# Shaping a nanobody against a bacterial cupin

A surface that mixes oily side chains, charges and exposed backbone poses a chemical problem: covering the oily parts is favorable, but every polar group stripped of water needs a new partner. The target here, a bacterial cupin type-2 domain-containing protein, presents such a surface across its strands and loops.

The target sequence is: MHDNEASATAPLQSFILTLPGPEVPYFPILSPPQSVTMRSGLVTLQMGGSVGEHSTKDNEEILVILEGAGEVEAAGYGRRPVKAGQVVFIPPATVHNVYNTDAAPLRYVFIVARAV

The starting binder, a nanobody (VHH), is: QVQLQESGGGLVQSGGSLRLSCAASRNLFGFLRMGWYRQAPGNQRELVASIDNVGITNYVDSVKGRFTISRDIAENTVYLQMNSLNPEDTAVYYCKGELHGYYYDEDYWGKGTQVTVSS

Predicted structure:
């Protein structure tokens, strides 16, 4: 049984969120039921770290690189450098990973939306 | 493994106040929402108050104006200030944390703390 009945009783609200500092390795920005479909979070990777290999599955994903530099690895694309100011698109059903190859923290926001 | 530990419950006379605390075994930034629920004998567990990652709070109607949920990020603790207590507030109060990861969500519950309001 789906839980849609409970979520239908409250309207979604707009909000402004201040992102925490680099000492926080992961910070959820929003998820359903705060949103209809989108999920987003802030990832902070210290030197030598990675987010870990995973798949977008039924979603499509954008990464917005806020600070630092590193590499994105994605199936069918290879392992490519990224740095602050760049945006990465990852299509559905794509195994990928993000690595911090720099001394400074690599910080990015991901936004995931249902594609299929 | 995340653990939530409630404290601050007890016996109080009608009209009194109590402050419940919920200490988390990790920083609070990973929780999308934290909240307090209560369960009186013979009833289902009900939401009392919640606070999410942006600071938006929600309260069940019966406690609005009397209870205040808050959090202290530095102490990894969520509070429920309960004022103007009445006997209908008697229940076991549970802390809940909704931990949201990149692709995984997990709910954590404390073991509860008894609040008893005498007339």
């Amino acid at each position: 049984m789906h839980d849609n009945e409970a979520s239908a009783t409250a309207p979604l609200q707009s909000f402004i969120l201040t992102l925490p500092g680099p000492e926080v390795p992961y910070f959820p920005i929003l998820s359903p039921p705060q949103s209809v479909t989108m999920r987003s979070g802030l990832v902070t990777l210290q030197m030598g770290g990675s987010v870990g290999e995973h798949s977008t599955k039924d979603n499509e994903e954008i990464l917005v690189i806020l600070e630092g530099a590193g590499e994105v690895e994605a199936a069918g694309y290879g392992r490519r450098p990224v740095k602050a100011g760049q945006v990465v698109f990852i299509p559905p059903a794509t195994v990928h990973n993000v690595y911090n190859t720099d001394a400074a923290p690599l910080r990015y926001v991901f936004i995931v939306a249902r594609a299929v | 493994q995340v653990q939530l530990q409630e404290s601050g419950g007890g016996l109080v006379q009608s009209g009194g106040s109590l402050r419940l605390s919920c200490a988390a075994s990790r920083n609070l930034f990973g929780f999308l929402r934290m909240g307090w629920y209560r369960q009186a004998p013979g009833n289902q567990r009900e939401l009392v108050a919640s606070i999410d990652n942006v600071g938006i709070t929600n309260y069940v109607d019966s406690v609005k104006g009397r209870f205040t949920i808050s959090r202290d990020i530095a102490e990894n603790t969520v509070y429920l200030q309960m004022n103007s207590l009445n006997p209908e507030d008697t229940a076991v109060y549970y802390c809940k944390g909704e931990l949201h990861g990149y692709y995984y969500d997990e709910d954590y519950w404390g073991k509860g703390t008894q609040v008893t309001v005498s007339s």

All structures and binding outcomes here are computed predictions, not measurements. Residues are numbered sequentially along each chain rather than by an antibody scheme, and CDR1, CDR2 and CDR3 are the nanobody's binding loops. Each round alters the best design so far and is compared with it.

## The CDR1 and CDR2 surface

Is it true that Phe29→Gln with Val54→Ile makes the nanobody a weaker binder? No, it is predicted to become stronger, and both changes are kept. The starting design has no reliable placement on the target, whereas this one does. Gln29 in CDR1 grazes target Val24, Phe27 and Pro28, while Ile54 in CDR2 rests against target Phe15 and Leu17. Isoleucine's extra carbon may suit that oily patch, but neither change can be credited alone.

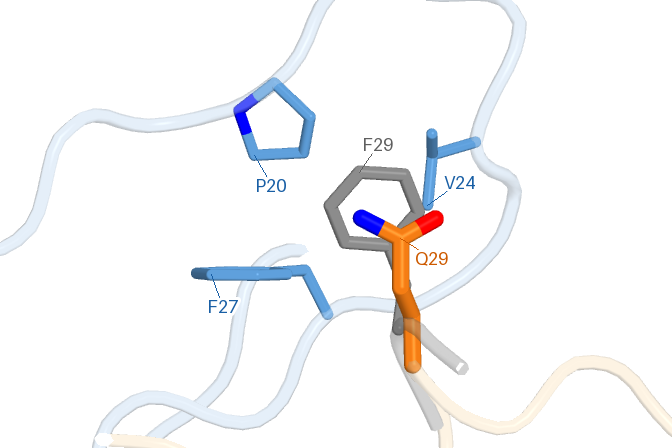
Phe29→Gln is shown near target Pro20, Val24 and Phe27, with the old side chain gray, the new one orange and target residues blue. These views use one predicted model apiece and draw its polar contacts as dashes; only those that persist from model to model count as bonds in the text.

## CDR3 and its charged neighbors

Does Tyr104→Pro raise, lower or preserve binding? It lowers predicted binding, so Tyr104 stays. The tyrosine only brushes target Arg39, yet with proline the binder cannot be placed with confidence. So slight a contact hardly explains the loss. Proline restricts the backbone and lacks an amide hydrogen, which may distort CDR3.

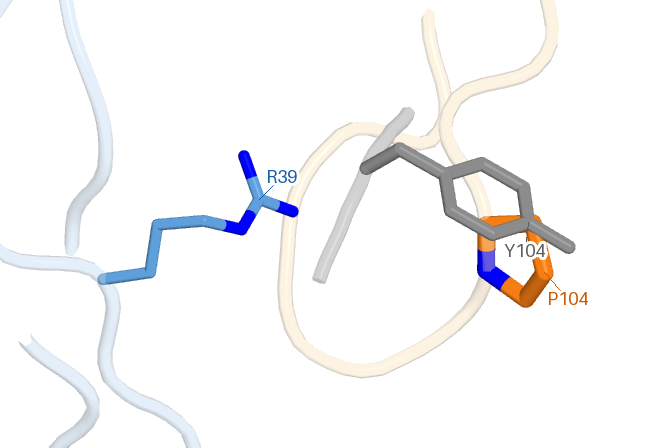
Tyr104→Pro is overlaid on the earlier design's pose beside target Arg39.

Does Asp105→Leu undermine what the best design so far does well? Yes, predicted binding falls sharply, and the change is dropped. Asp105 forms a salt bridge with target Arg39, while the leucine variant has no dependable binding position. Leucine is similarly branched but uncharged, suggesting that the charge pairing matters.

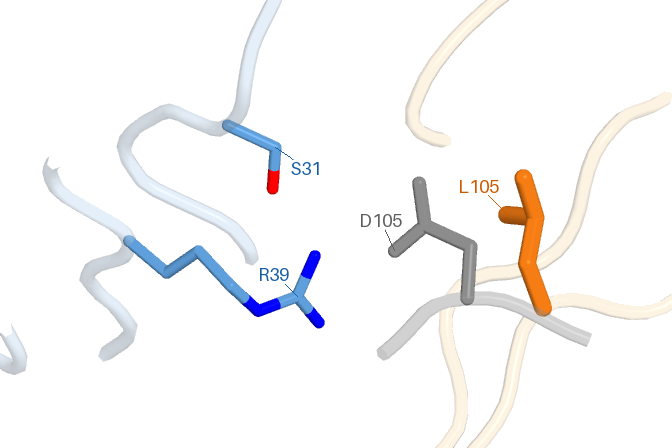
Asp105→Leu is shown with target Ser31 and Arg39.

How does Tyr103→Trp alter the interaction? The modeled interaction is diminished, and Tyr103 remains. Tyrosine lies against target His54 and hydrogen-bonds to target Glu61; with tryptophan, the arrangement of the complex becomes uncertain. The larger ring system lacks a hydroxyl, so it may both crowd the site and fail to satisfy the glutamate.

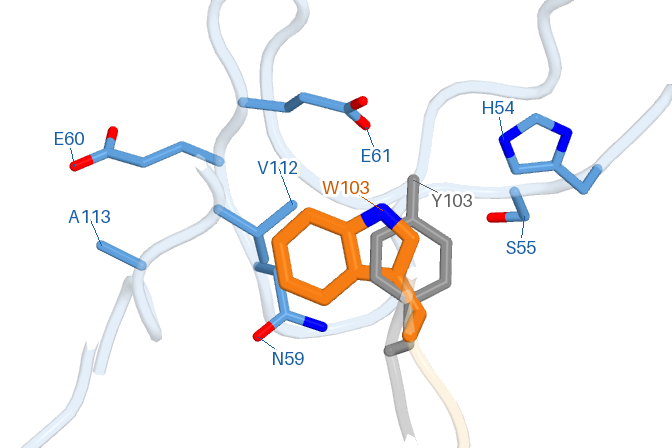
Tyr103→Trp is overlaid on the earlier pose among target residues including His54, Glu61 and Val112.

## The polar side of CDR2

What, does Asn53→Glu do to binding? It severely erodes predicted binding and is discarded. Asn53 hydrogen-bonds to target Gln34 and the backbone of target Pro28, whereas the variant finds no convincing placement. An amide can both donate and accept hydrogen bonds. Glutamate is longer, charged and only accepts, probably a poor match for this spot.

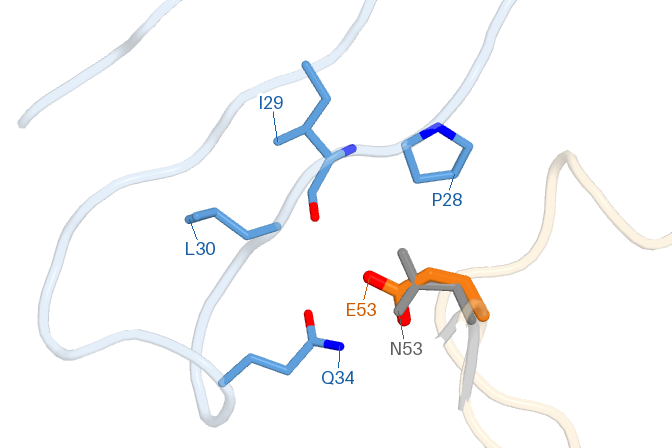
Asn53→Glu is superimposed on the earlier pose beside target Pro28, Ile29, Leu30 and Gln34.

Is it true that Asp52→Glu with Tyr104→His weakens the binder? Yes, it is predicted to be weaker, and neither change is kept. Beforehand, Asp52 hydrogen-bonds to target Gln34 and CDR3's Tyr104 skims target Arg39; afterward, no contacts can be assigned reliably. Glutamate keeps the charge but may overshoot its partner, although the smaller ring at 104 could equally be responsible.

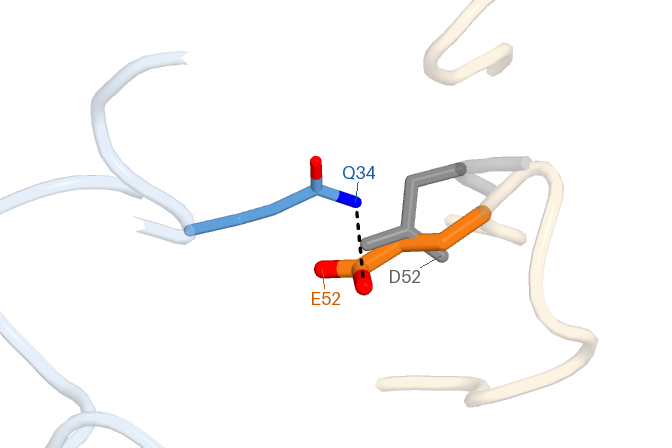
Asp52→Glu is shown beside target Gln34.

## Where the three loops meet the target

Does Leu28→Lys in CDR1 raise, lower or preserve binding? It raises predicted binding and is carried forward. Leucine has no lasting contact, while lysine lightly meets target Glu23, Val24 and Pro25. The binder also shifts: its Gly30 forms a backbone-to-backbone hydrogen bond with target Tyr26, its Leu32 settles against target Leu30 and Gln34, and its Ile54 leaves target Leu17. Attraction between lysine and the glutamate may encourage this arrangement, though no salt bridge appears.

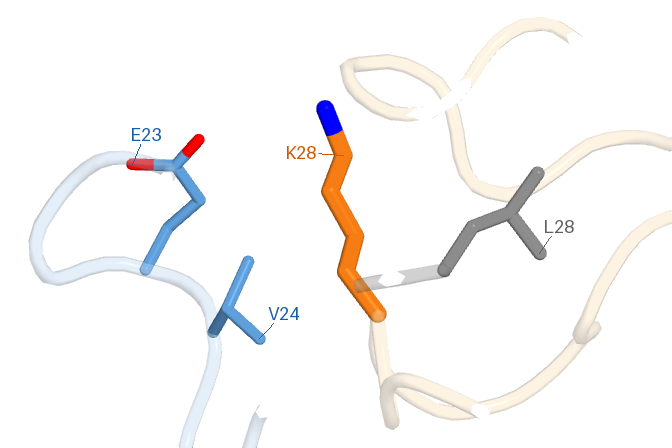
Leu28→Lys is shown near target Glu23 and Val24, with the old binder overlaid on the new pose.

Does Tyr102→Met in CDR3 undermine the best design so far? No, it keeps pace in predicted binding, but without a gain Tyr102 stays. The ring presses against target His54, Glu61, Phe110 and Val112, of which methionine retains His54 and Phe110. A flexible, nonpolar chain apparently supplies enough of the same packing.

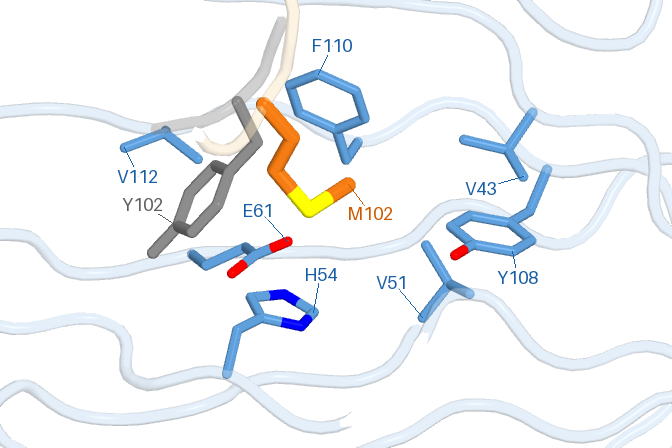
Tyr102→Met is shown among target residues including His54, Glu61, Phe110 and Val112.

How does Asn53→Glu in CDR2 alter the interaction now that the binder carries Lys28? The computed interaction is greatly diminished, so Asn53 is retained. Here asparagine hydrogen-bonds to target Gln34 and to the backbone of target Pro28 and Ile29. Glutamate again leaves the placement unresolved, strengthening the inference that this position needs a compact, neutral hydrogen-bond donor.

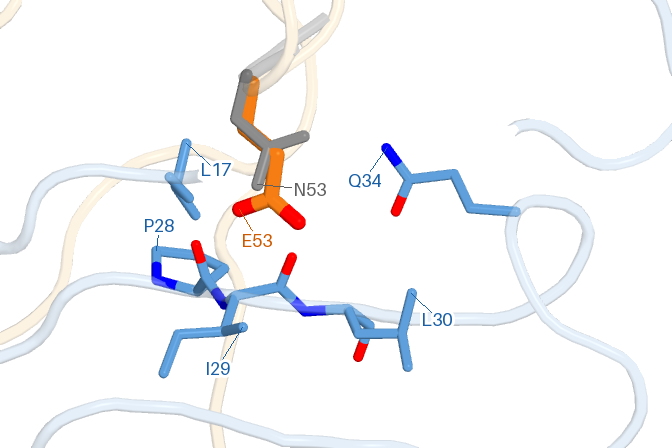
Asn53→Glu is overlaid on the earlier pose near target Leu17, Pro28, Ile29, Leu30 and Gln34.

What do Thr57→Leu in CDR2 and His100→Ile in CDR3 do to binding? They erode predicted binding, and both are dropped. Neither residue at 57 makes a persistent contact. Ile100 preserves histidine's backbone hydrogen bond to target Tyr26 and its packing against target Ser31, but cannot make the side-chain hydrogen bond to that serine. Elsewhere, binder Tyr102 gains contact with target Val51, and binder Leu32 loses target Leu30. The missing hydrogen bond is a plausible cause, though the pairing leaves this open.

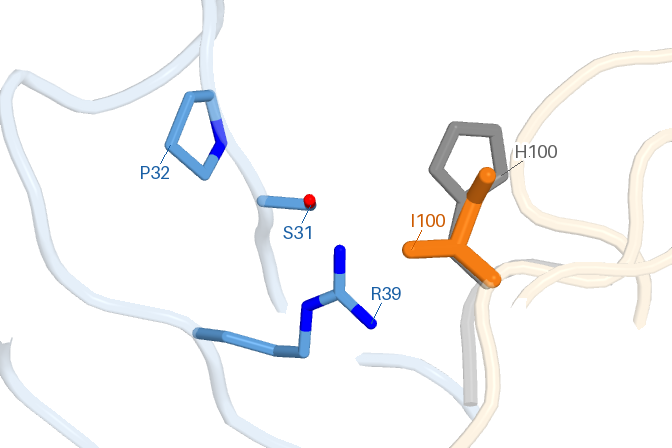
His100→Ile is shown with target Ser31, Pro32 and Arg39.

Is it true that Gly101→Met in CDR3 makes a weaker binder? No, predicted binding hardly moves, and the change is not adopted. Glycine's backbone hydrogen bond to target Arg39 gives way to methionine packing against target Tyr26. Binder Tyr102 gains contact with target Arg39 and a hydrogen bond to target His54. However, binder His100 loses hydrogen bonds to target Tyr26 and Ser31, and binder Leu32 parts from target Gln34. The gains and losses seem to cancel.

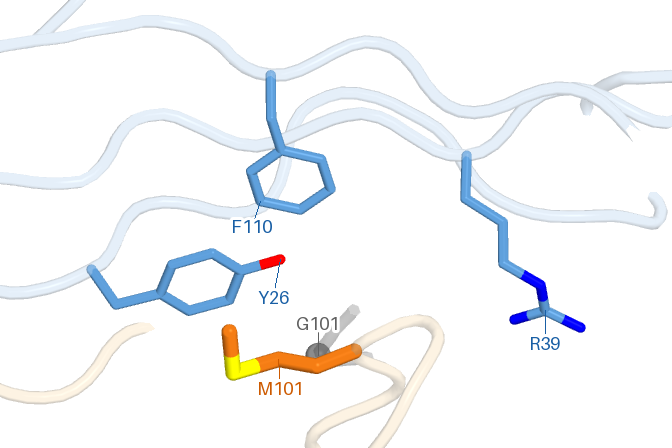
Gly101→Met is shown with target Tyr26, Arg39 and Phe110.

## CDR1 and CDR3 around target Tyr26

Does Gln29→Phe, restoring the original CDR1 residue, raise, lower or preserve binding? It raises predicted binding and is kept. Glutamine's hydrogen bond to the backbone of target Tyr26 is replaced by a glancing contact with that residue. Binder His100 gains a hydrogen bond to target Tyr26 and packing against target Tyr26 and Pro28. Meanwhile, binder Gly30 loses its backbone bond, and binder Leu32 draws back from target Pro28 and Leu30.

The benefit may therefore be indirect, through better seating of CDR3. It also hints that Ile54 drives the first round's gain, although the surrounding design now differs.

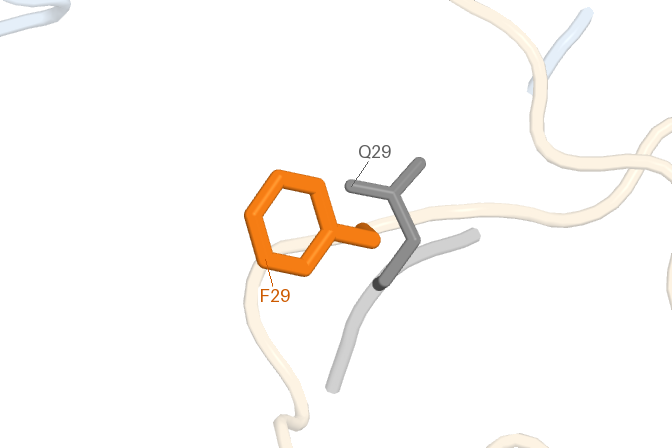
Gln29→Phe is shown with the old binder overlaid on the new pose and no target residue near enough to draw.

Do Leu32→Ala in CDR1 and His100→Asn in CDR3 undermine the best design so far? Yes, predicted binding declines, and neither is retained. Leu32 brushes target Pro28, Ser31 and Gln34, while alanine sits against the proline alone. His100 lies against target Tyr26 and Pro28 and hydrogen-bonds to that tyrosine and the backbone of target Leu30 and Ser40. Asparagine instead bonds to target Ser31 and, through its backbone, target Arg39.

The binder shifts, gaining contacts that include a hydrogen bond from its Asp52 to target Gln34, but losing others, including the bond from its Asn53 to target Ile29. The smaller side chains may lack the reach to hold the earlier arrangement, though their effects cannot be separated.

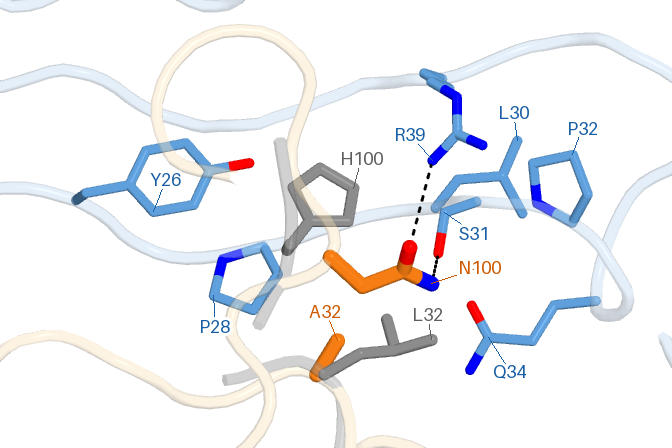
Leu32→Ala and His100→Asn are shown among target residues including Tyr26, Pro28, Ser31 and Arg39.

How does Glu98→Leu in CDR3 alter the interaction? The predicted interaction is enhanced, and Leu98 is carried forward. Neither side chain holds a steady contact with the target, so direct contacts do not explain the gain. Binder Leu32 regains packing against target Pro28 and binder Gly101 adds a backbone hydrogen bond to target Tyr26, while binder Tyr102 loses target Val51. Removing the charge might change how the loop settles.

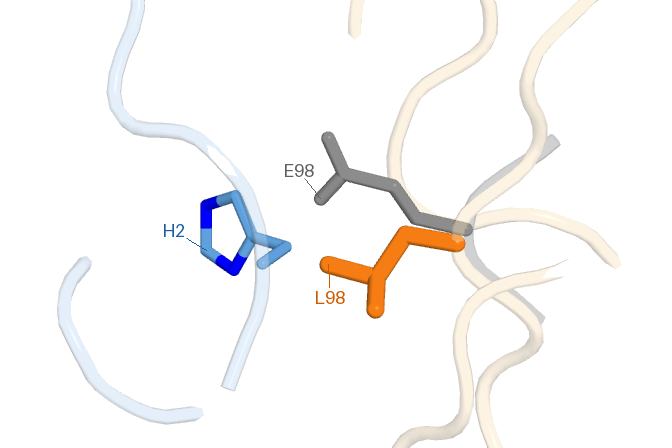
Glu98→Leu is shown near target His2.

What do His100→Gln and Gly101→Ala in CDR3 do to binding? They boost predicted binding, and both are kept. Gln100 retains histidine's packing against target Tyr26 and Pro28 and its side-chain hydrogen bonds to target Tyr26, Leu30 and Ser40. It adds a bond to target Ser31 while giving up a backbone bond to target Tyr26. Ala101 only grazes that tyrosine, losing glycine's backbone bonds to it and to target Arg39.

Binder Tyr102 trades its backbone bond to target Arg39 for one to target Tyr26, and also bonds to the backbone of target Val51. Binder Leu32 moves from target Gln34 to Ser31, and binder Ile54 loses a contact with target Leu17. Glutamine's flexible amide may suit this polar network, but alanine's stiffer backbone could also contribute.

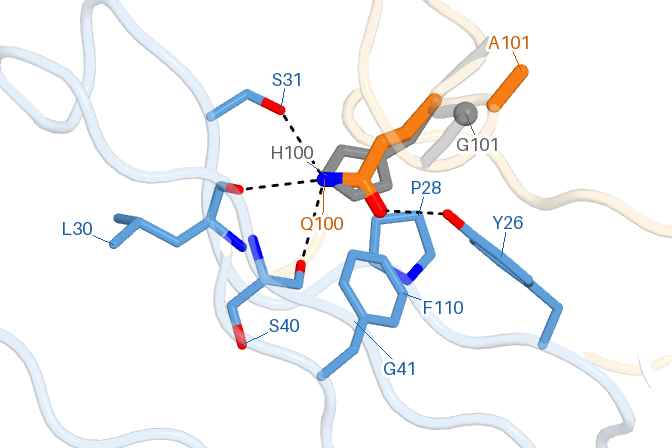
His100→Gln and Gly101→Ala are shown among target residues including Tyr26, Pro28, Leu30, Ser31 and Ser40.

Is it true that Leu32→Ile in CDR1 with Tyr102→Phe in CDR3 weakens the binder? No, predicted binding is about the same, and the pair is not adopted. Ile32 keeps leucine's contacts with target Pro28 and Ser31 and adds target Leu30 and Gln34. Phe102 keeps the backbone bond to target Tyr26 and the packing against target Tyr26, Val51, His54 and Phe110, but has no hydroxyl to bond with the valine's backbone. Either that bond matters little or the added packing offsets its loss.

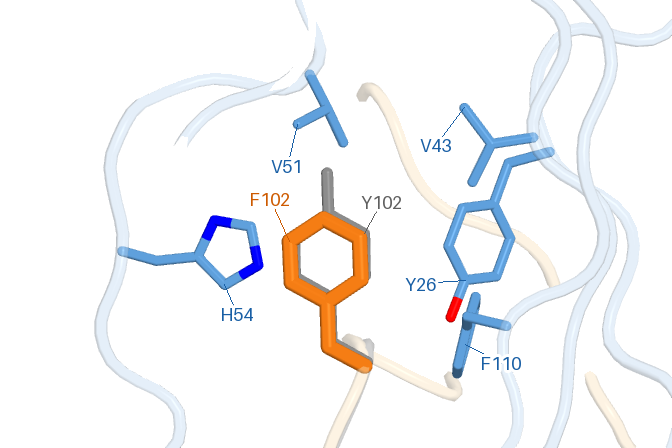
Tyr102→Phe is shown with target Tyr26, Val43, Val51, His54 and Phe110.

## The whole interface

The best design overall carries Leu28→Lys, Val54→Ile, Glu98→Leu, His100→Gln and Gly101→Ala. It is predicted to bind far better than the start, with a confidently modeled interface.

Its sequence is: QVQLQESGGGLVQSGGSLRLSCAASRNKFGFLRMGWYRQAPGNQRELVASIDNIGITNYVDSVKGRFTISRDIAENTVYLQMNSLNPEDTAVYYCKGLLQAYYYDEDYWGKGTQVTVSS

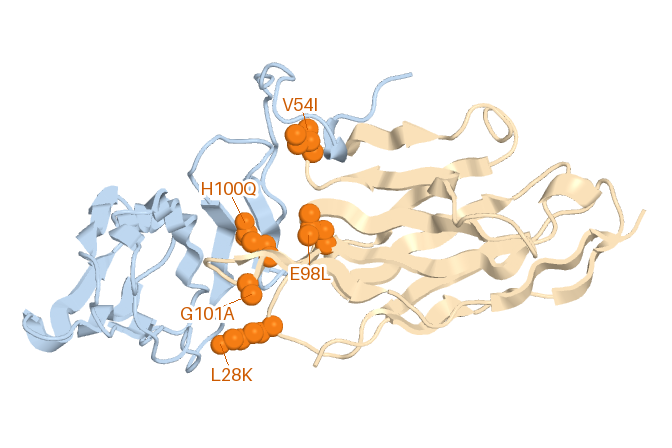
The final complex is shown with the target pale blue, the binder pale orange and side chains that differ from the start as orange spheres.

The predictions favor a binder with well-matched polar anchors: Asn53 against the target backbone and target Gln34, Tyr103 against target His54 and Glu61, and Asp105 paired with target Arg39. Binder position 100 appears to suit a polar side chain with the reach of glutamine or histidine, although it is only varied alongside other changes.

Around these anchors, they favor nonpolar packing from binder Phe29 on target Tyr26, Leu32 on target Pro28 and Ile54 on target Phe15. Binder position 102 tolerates an aromatic ring or methionine beside target Phe110. Lysine is preferred at 28, where it ends up hydrogen-bonded to the backbone of target Val51, and leucine is preferred to glutamate at 98. Binder Arg33 and Lys96 form salt bridges with target Glu5, and framework Ile73 covers target Val24 and Phe27, but no round tests them.

The predictions argue most strongly against glutamate at binder position 53 and leucine in place of the charge at 105. They also disfavor tryptophan at 103, proline at 104 and, less certainly, a shorter or purely oily side chain at 100.